The surface covered by this antibody Fv spans a helical region, several strands and the adjoining loops of a putative beta-lactamase-inhibitor-like PepSY-like domain-containing protein from Brachyspira. All structures and changes in binding described here are computed predictions, with no laboratory measurement behind them.

Target sequence: MKKLICLVFALSTFASANLFADWIVPMNQVPRSVINAVKQYFPQAQIWMVEMDDGLYKVKLNNGLEVEVTPYGQIIEIDD

Starting design: VH: QITLKESGPTLVKPTQTLTLTCTFSGFSLSTSRVTISWIRQPPGKALEWLASIYSDDRKDYNPSLKSRLTVTKDTSKNQVVLTMTNMDPVDTATYYCARANAGTFSYWGQGTLVTVSS VL: DIQMTQSPSSLSTSVGDRVTITCRASQDVDFFLAWYQQKPGKAPKLLIYDEDTLQSGVASRFSGSGSGTDFTFTISSLQPEDVATYFCQQSYSTPWTFGQGTKLEIK

This is the structural model for those sequences.
Amino acid sequence: MKKLICLVFALSTFASANLFADWIVPMNQVPRSVINAVKQYFPQAQIWMVEMDDGLYKVKLNNGLEVEVTPYGQIIEIDD
Amino acid sequence: QITLKESGPTLVKPTQTLTLTCTFSGFSLSTSRVTISWIRQPPGKALEWLASIYSDDRKDYNPSLKSRLTVTKDTSKNQVVLTMTNMDPVDTATYYCARANAGTFSYWGQGTLVTVSS
Amino acid sequence: DIQMTQSPSSLSTSVGDRVTITCRASQDVDFFLAWYQQKPGKAPKLLIYDEDTLQSGVASRFSGSGSGTDFTFTISSLQPEDVATYFCQQSYSTPWTFGQGTKLEIK
């Protein structure tokens, strides 16, 4: 009960403060399927930052590319 | 050609604050997806990561030292500044700044030895 | 924090020999493992990142292998200029942590 109420309050506060912000995801919380898909497709690039946006992982690479990946490792879009 | 160079005092007394400046060239924080990091190495010991500042101004600190560390940048001057408070003789080390790609340090400054002694 | 443990601490061998250094992570770091070379009085030099990917400009006699918690660094044929300390580093999660190093010498 207490933890659920605190979680709902924290999510409400977060949503209000960061209405359109992507969430930065630490590497150890990124699904391995996502990491492996990106590494397989871009073996020479390195992941600079990962964000969560609308249920997709936005994987920003050091080569300037951004890869949108499902939690199951399906690459949906590659942007310059 | 990418270069980084550390500058600041080489001798600091216990309890004083250390301020180090990393001056770099060959890239800009405004146009690159990079991170500038501070790493130290006590004589004969392992490297220890201290702090990182990302080109989008995000900052990460080693939790064991976070209360003593501040990292800032001046993009127009190609500089990153580390401040470390309450210096102690155990903080004697060579301090490096490095350019990182996702936590991997591909370019390093030459390092500056900082000795903490009364 | 993820602890990185190297073996051996020091190694003395001959020019032309194969050198093998191991690194163990206290937690699974996937492929996020790098190897560095450091000569006395110099800054570290990145040799290998992402476990087995050679940094640009690094000689092909250097290689890396392994995964998860157990990693190996190899010099296929030791050269005189390879006298240095070598260490691993995990790039999986902060704080970024380094191995204590392996000092490599020539007999």

Residues are numbered sequentially along each chain, without an antibody numbering scheme. In the starting model, the heavy chain gathers around target Trp48 on the strands, while the light chain covers target Met27, Asn28, Arg32, Ile35 and Lys39 on the helical side. Both chains meet at target Gln46. The starting design is the first lead, and replacements are carried forward only when a variant scores above the current lead.

## Trial 1: heavy 58, light 49

Heavy R58T with light Y49N scores far below the current lead. Heavy Arg58 rests against target Ile24, while light Tyr49, a framework residue, touches target Gln46 and hydrogen-bonds to the Gln44 backbone. The shorter side chains may reach neither site, although the variant cannot be placed reliably.

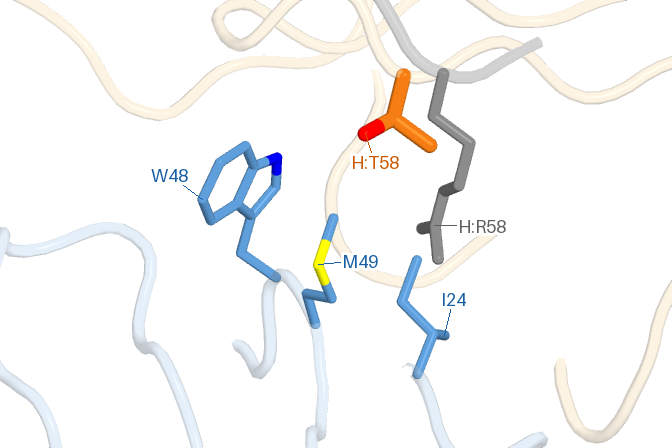
Heavy R58T beside target Ile24, Trp48 and Met49, with the old side chain gray, the new one orange and target residues blue. In every panel, a dashed line is a polar contact in that particular model; the text goes by what most predictions agree on, which may be fewer bonds.

## Trial 2: heavy 54, light 49 and 93

Combining heavy Y54T with light Y49F and S93T gives a variant that scores below the current lead. It removes a ring from target Trp48, deletes the hydroxyl that presumably bonds to Gln44, and adds a methyl group beside Asn28. With the new arrangement uncertain, these effects cannot be separated.

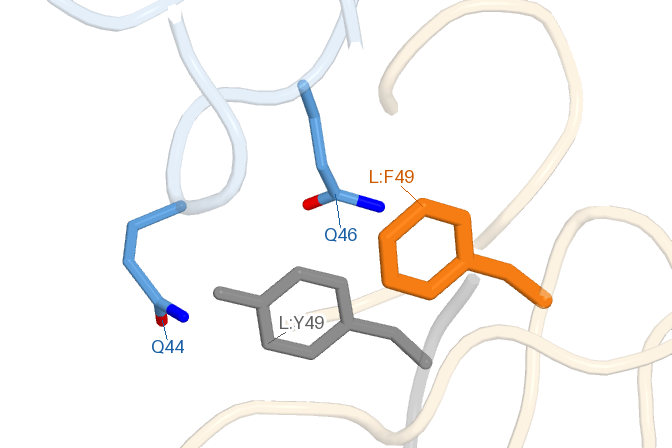
Light Y49F with target Gln44 and Gln46.

## Trial 3: heavy 104

On its own, heavy T104V scores far below the current lead. Threonine hydrogen-bonds to target Gln46, and valine has nearly the same shape with a methyl in place of the hydroxyl. No dependable complex emerges, but so small a change points to the hydrogen bond as the cause.

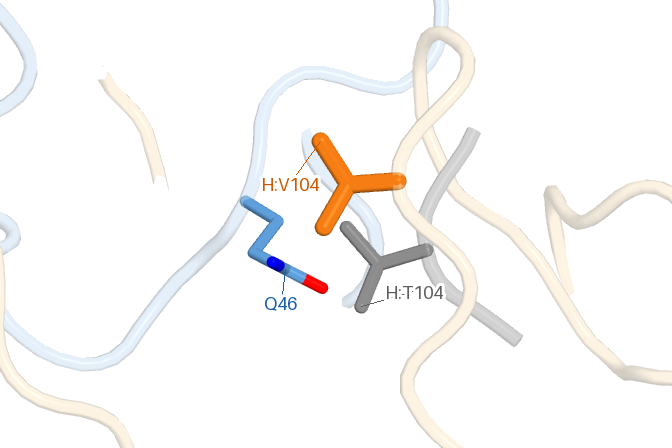
Heavy T104V next to target Gln46.

## Trial 4: heavy 54, light 28

The pair heavy Y54M and light D28W scores below the current lead. Methionine lacks the flat ring that lies against target Trp48, and tryptophan cannot keep the salt bridge to target Arg32. Either loss could matter, and the new contacts are unresolved.

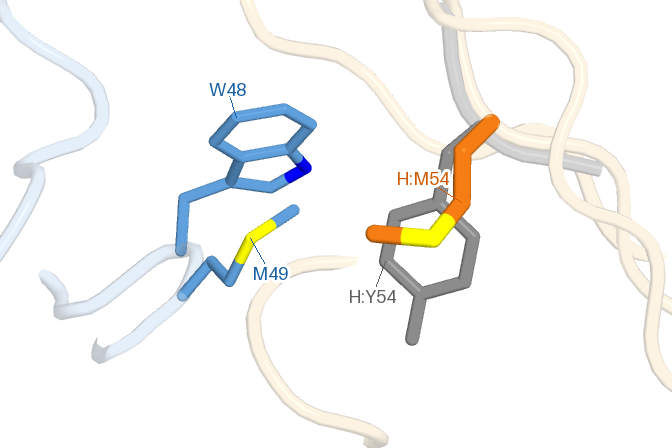
Heavy Y54M near target Trp48 and Met49.

## Trial 5: heavy 56, light 49 and 92

With heavy D56Y, light Y49H and light Y92S, the design scores far below the current lead. Bulk is added beside target Trp48, while the tyrosines against target Gln46 and against Met27 and Asn28 give way to smaller residues. Crowding and lost packing are both plausible, though no trustworthy structure confirms either.

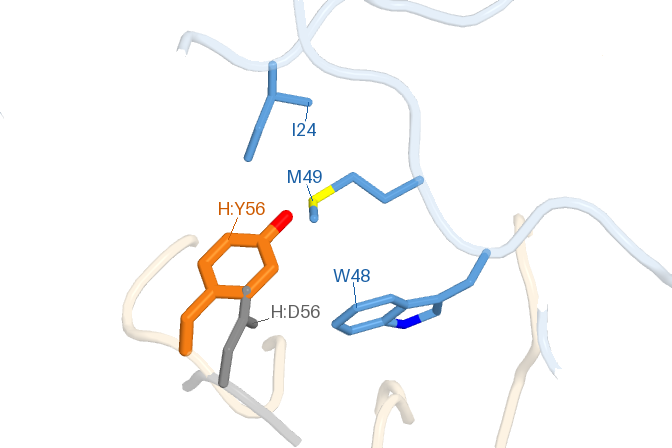
Heavy D56Y with target Ile24, Trp48 and Met49.

## Trial 6: light 50 and 92

Light D50S and Y92H together score far below the current lead. Serine gives up the charge that pairs with target Lys39, and histidine offers target Met27 and Asn28 a smaller, more polar ring. The binder's placement becomes uncertain, and neither replacement can be blamed alone.

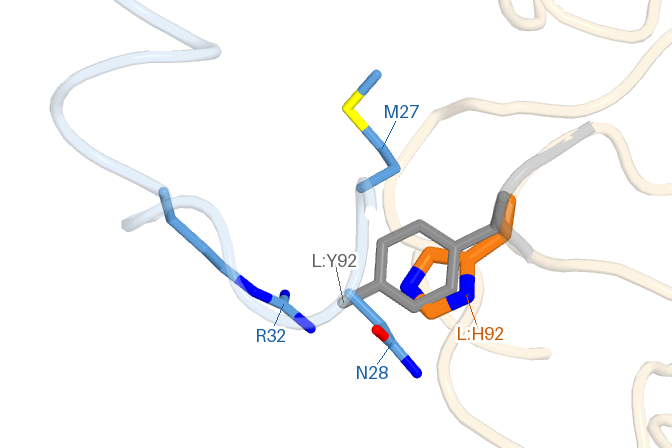
Light Y92H laid onto the earlier pose, beside target Met27, Asn28 and Arg32.

## Trial 7: heavy 34

The single replacement heavy V34L scores above the current lead and is carried forward. Leucine is longer than valine, yet both only graze target Trp48, and light Ser93 loses its contact with target Asn28. The contacts do not explain this gain.

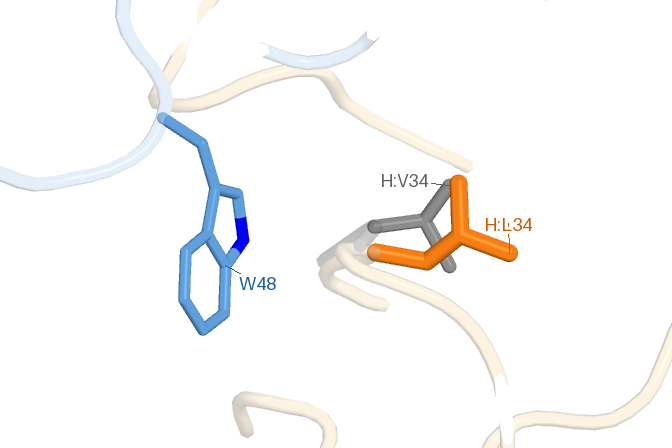
Heavy V34L beside target Trp48.

## Trial 8: heavy 34 and 101

Heavy L34V with heavy N101E scores about level with the current lead, which stays in place. Heavy Asn101 hydrogen-bonds to target Gln46 and touches Asn62, whereas glutamate bonds to Asn62 and keeps a backbone hydrogen bond with Gln46. Because valine, still at the fringe of target Trp48, undoes the previous gain, glutamate may be compensating.

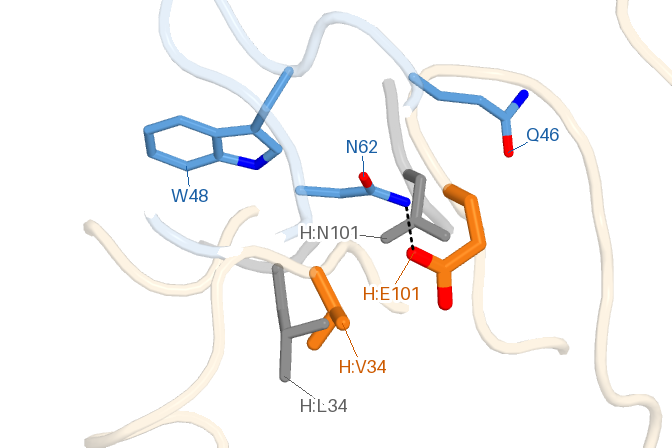
Heavy N101E and L34V with target Gln46, Trp48 and Asn62.

## Trial 9: heavy 34 and 55, light 31

A variant carrying heavy L34N, heavy S55L and light F31G scores far below the current lead. The two original heavy residues only brush target Trp48, but light Phe31 lies across target Ile35 and Lys39. Deleting that ring is a likely cost, although it is not isolated and the new geometry is unclear.

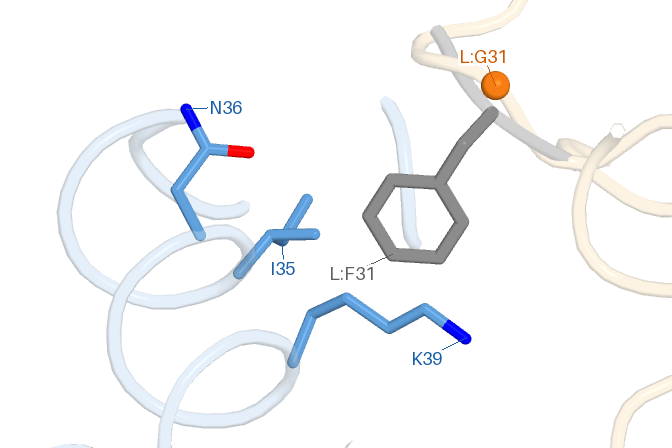
Light F31G superimposed on the earlier pose, with target Ile35, Asn36 and Lys39.

## Trial 10: heavy 102 and 104, light 92

Heavy A102T and T104A, joined by light Y92E, score far below the current lead. They enlarge a small residue against target Trp48, remove the hydroxyl that bonds to Gln46, and exchange a ring for a charge beside nonpolar Met27. No reliable complex is predicted, but the result agrees with the hydroxyl loss in trial 3.

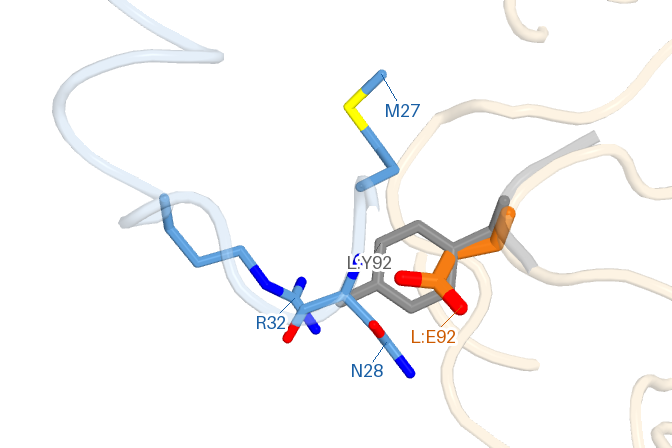
Light Y92E laid onto the earlier pose, near target Met27, Asn28 and Arg32.

## Trial 11: heavy 56 and 101, light 31

The combination of heavy D56E, heavy N101D and light F31Y scores above the current lead and takes its place. The longer heavy Glu56 settles against target Trp48, which aspartate only skims in the previous lead, and heavy Tyr54 gains contact with target Met49. Light Tyr31 keeps a ring on target Ile35 and Lys39. Heavy Asp101 still touches target Asn62 but loses Gln46. Closer packing on the strands may account for the gain, though no replacement is tested alone.

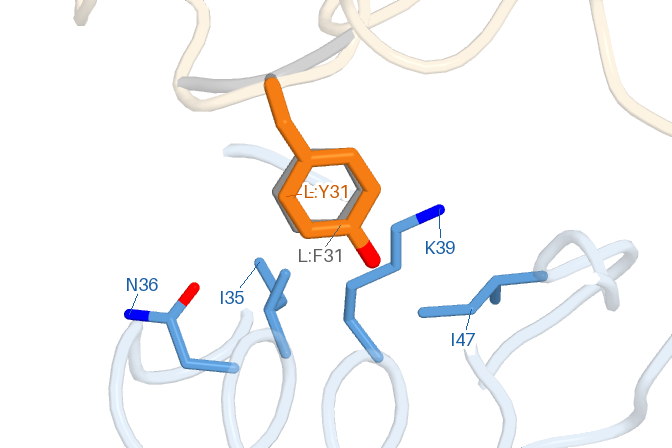
Light F31Y among target Ile35, Asn36, Lys39 and Ile47.

## Trial 12: heavy 101, light 53

With heavy D101N and light T53R, the design scores above the current lead, and both replacements are kept. Asparagine, whose amide can donate as well as accept hydrogen bonds, restores the bond to target Gln46. Light Arg53 rests on target Pro43, which threonine hardly reaches, but brings a positive charge near Lys39. Light Tyr49 also loses its bond to target Gln44, and light Asp50 its packing on Lys39. The new contacts apparently outweigh these costs.

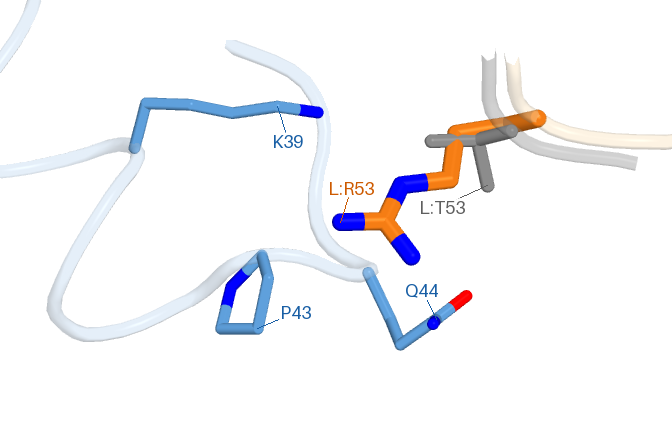
Light T53R with target Lys39, Pro43 and Gln44.

## Trial 13: heavy 101 and 102

Heavy N101D plus heavy A102I scores far below the current lead. Aspartate trades target Gln46 for Asn62, while isoleucine touches Trp48 as alanine does. Nearby, heavy Leu34 loses a backbone hydrogen bond with target Trp48, and heavy Arg58 leaves target Met49. Since an earlier lead tolerates heavy Asp101, the bulk of isoleucine is a reasonable but unproven suspect.

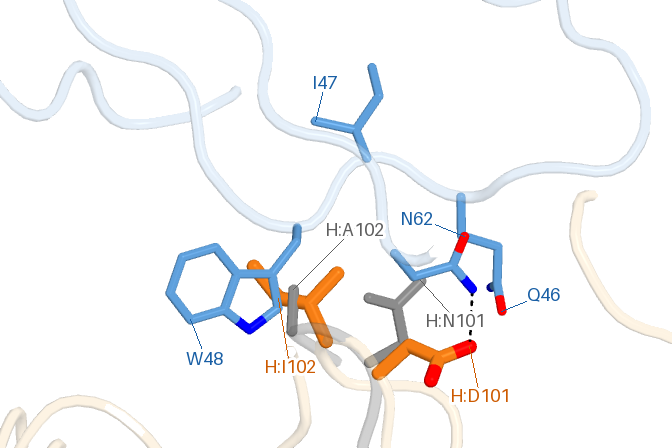
Heavy N101D and A102I beside target Gln46, Ile47, Trp48 and Asn62.

## Trial 14: heavy 33, light 31 and 92

Together, heavy R33W, light Y31I and light Y92N score below the current lead. Heavy Arg33 lies against target Trp48, Lys60 and Gly64 and hydrogen-bonds to the backbone of Leu61 and Leu65, a network tryptophan is unlikely to reproduce. The binder adopts a different pose, with heavy Trp33 on target Ala37 and Gln40. Light residue 31 moves from target Ile35 and Lys39 to Met27 and Asn28, which light residue 92 leaves for Lys39 and Gln46. The rearrangement cannot be assigned to one replacement.

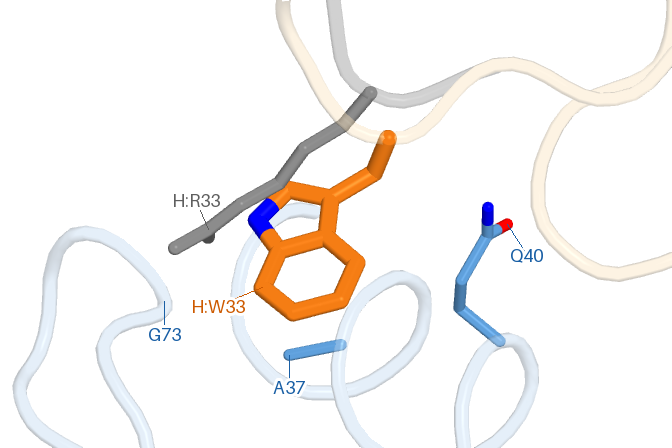
Heavy R33W near target Ala37, Gln40 and Gly73, with the old binder laid onto the new pose.

## Trial 15: heavy 101

Heavy N101Y alone scores far below the current lead. The hydrogen bond to target Gln46 disappears, and the binder sits differently, with tyrosine against target Asn36 and Gln40. A site that accepts asparagine, aspartate and glutamate may lack room for an aromatic ring.

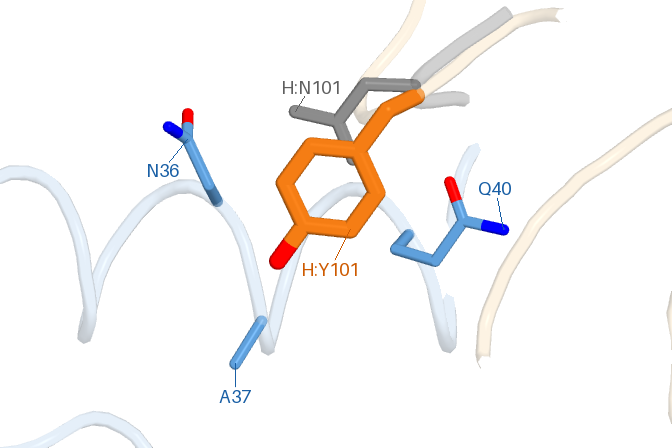
Heavy N101Y near target Asn36, Ala37 and Gln40, with the old binder superimposed on the new pose.

## Trial 16: heavy 35 and 54, light 49

The set of heavy T35H, heavy Y54D and light Y49F scores far below the current lead. Histidine adds bulk at the edge of target Trp48, aspartate puts a charge where a ring covers Trp48 and Met49, and phenylalanine drops a hydroxyl near Gln46. Losing the ring would fit trials 2 and 4, although the new contacts cannot be established.

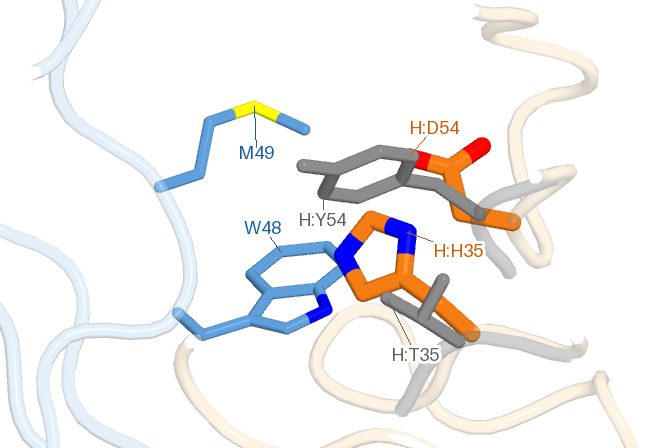
Heavy T35H and Y54D laid onto the earlier pose, with target Trp48 and Met49.

## Trial 17: heavy 54 and 55, light 28

When heavy Y54P and S55R accompany light D28E, the variant scores far below the current lead. Proline removes the ring from target Trp48 and Met49 and may distort the loop, while arginine adds a large charged neighbour. Glutamate keeps the charge facing target Arg32 but lengthens its reach. The complex is too uncertain to distinguish these effects.

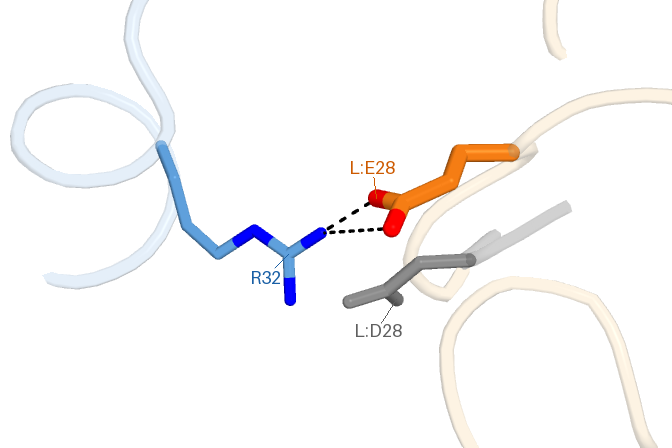
Light D28E beside target Arg32.

## Trial 18: heavy 33, light 53

Heavy R33Y paired with light R53E scores far below the current lead. Glutamate might suit target Lys39, though it could forfeit the contact with Pro43. Tyrosine cannot match arginine as a donor to the backbone of target Leu61 and Leu65, which seems the likelier cost, but no convincing placement is available to check this.

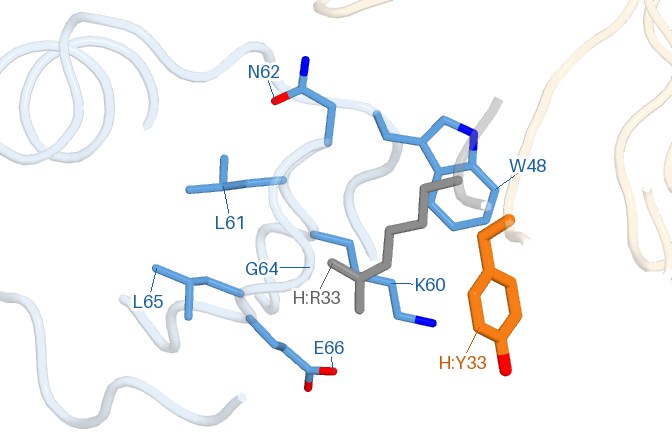
Heavy R33Y laid onto the earlier pose, with target residues including Trp48, Lys60, Leu61 and Leu65.

## The resulting design

The best design overall is the lead from trial 12, which differs from the start by heavy V34L and D56E and light F31Y and T53R. It scores far above the starting design, and its interface is predicted with moderate confidence.

Final design: VH: QITLKESGPTLVKPTQTLTLTCTFSGFSLSTSRLTISWIRQPPGKALEWLASIYSEDRKDYNPSLKSRLTVTKDTSKNQVVLTMTNMDPVDTATYYCARANAGTFSYWGQGTLVTVSS VL: DIQMTQSPSSLSTSVGDRVTITCRASQDVDYFLAWYQQKPGKAPKLLIYDEDRLQSGVASRFSGSGSGTDFTFTISSLQPEDVATYFCQQSYSTPWTFGQGTKLEIK

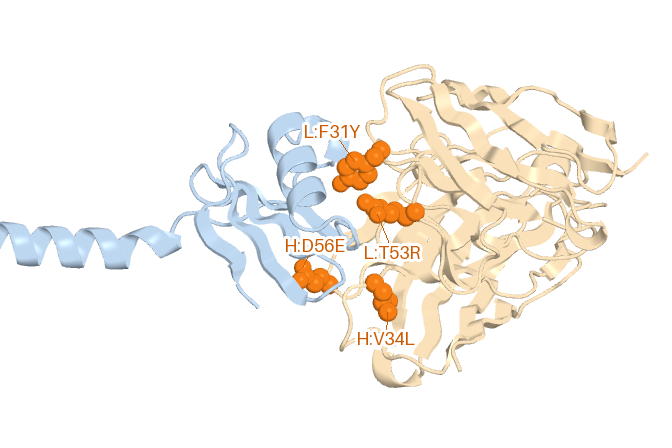
The final complex, with the target pale blue, the binder pale orange and side chains that differ from the start as orange spheres.

## What the predictions favor

On the strands, the predictions favor a close fit around target Trp48: an aromatic ring at heavy 54, leucine at heavy 34, a small residue at heavy 102, and arginine at heavy 33 to bond with the target backbone. Glutamate suits heavy 56, where it pairs with target Lys60 despite lying near Glu51.

At target Gln46, they favor compact polar partners. Asparagine suits heavy 101, with glutamate also tolerated. A single replacement supports threonine at heavy 104, although its hydrogen bond is not among the final model's contacts.

On the helical side, they favor aromatic residues at light 31, 32 and 92 over target Met27 and Ile35, with aspartates at light 28 and 30 for target Arg32 and at light 50 for Lys39. Light Tyr49 and Arg53 cover the neighbouring target loop.

The clearest things to avoid are removing the hydroxyl at heavy 104 and placing tyrosine at heavy 101. Stripping interface rings, neutralizing salt bridges, enlarging heavy Ala102 and replacing heavy Arg33 also accompany weaker predicted binding, though that evidence comes only from combined replacements.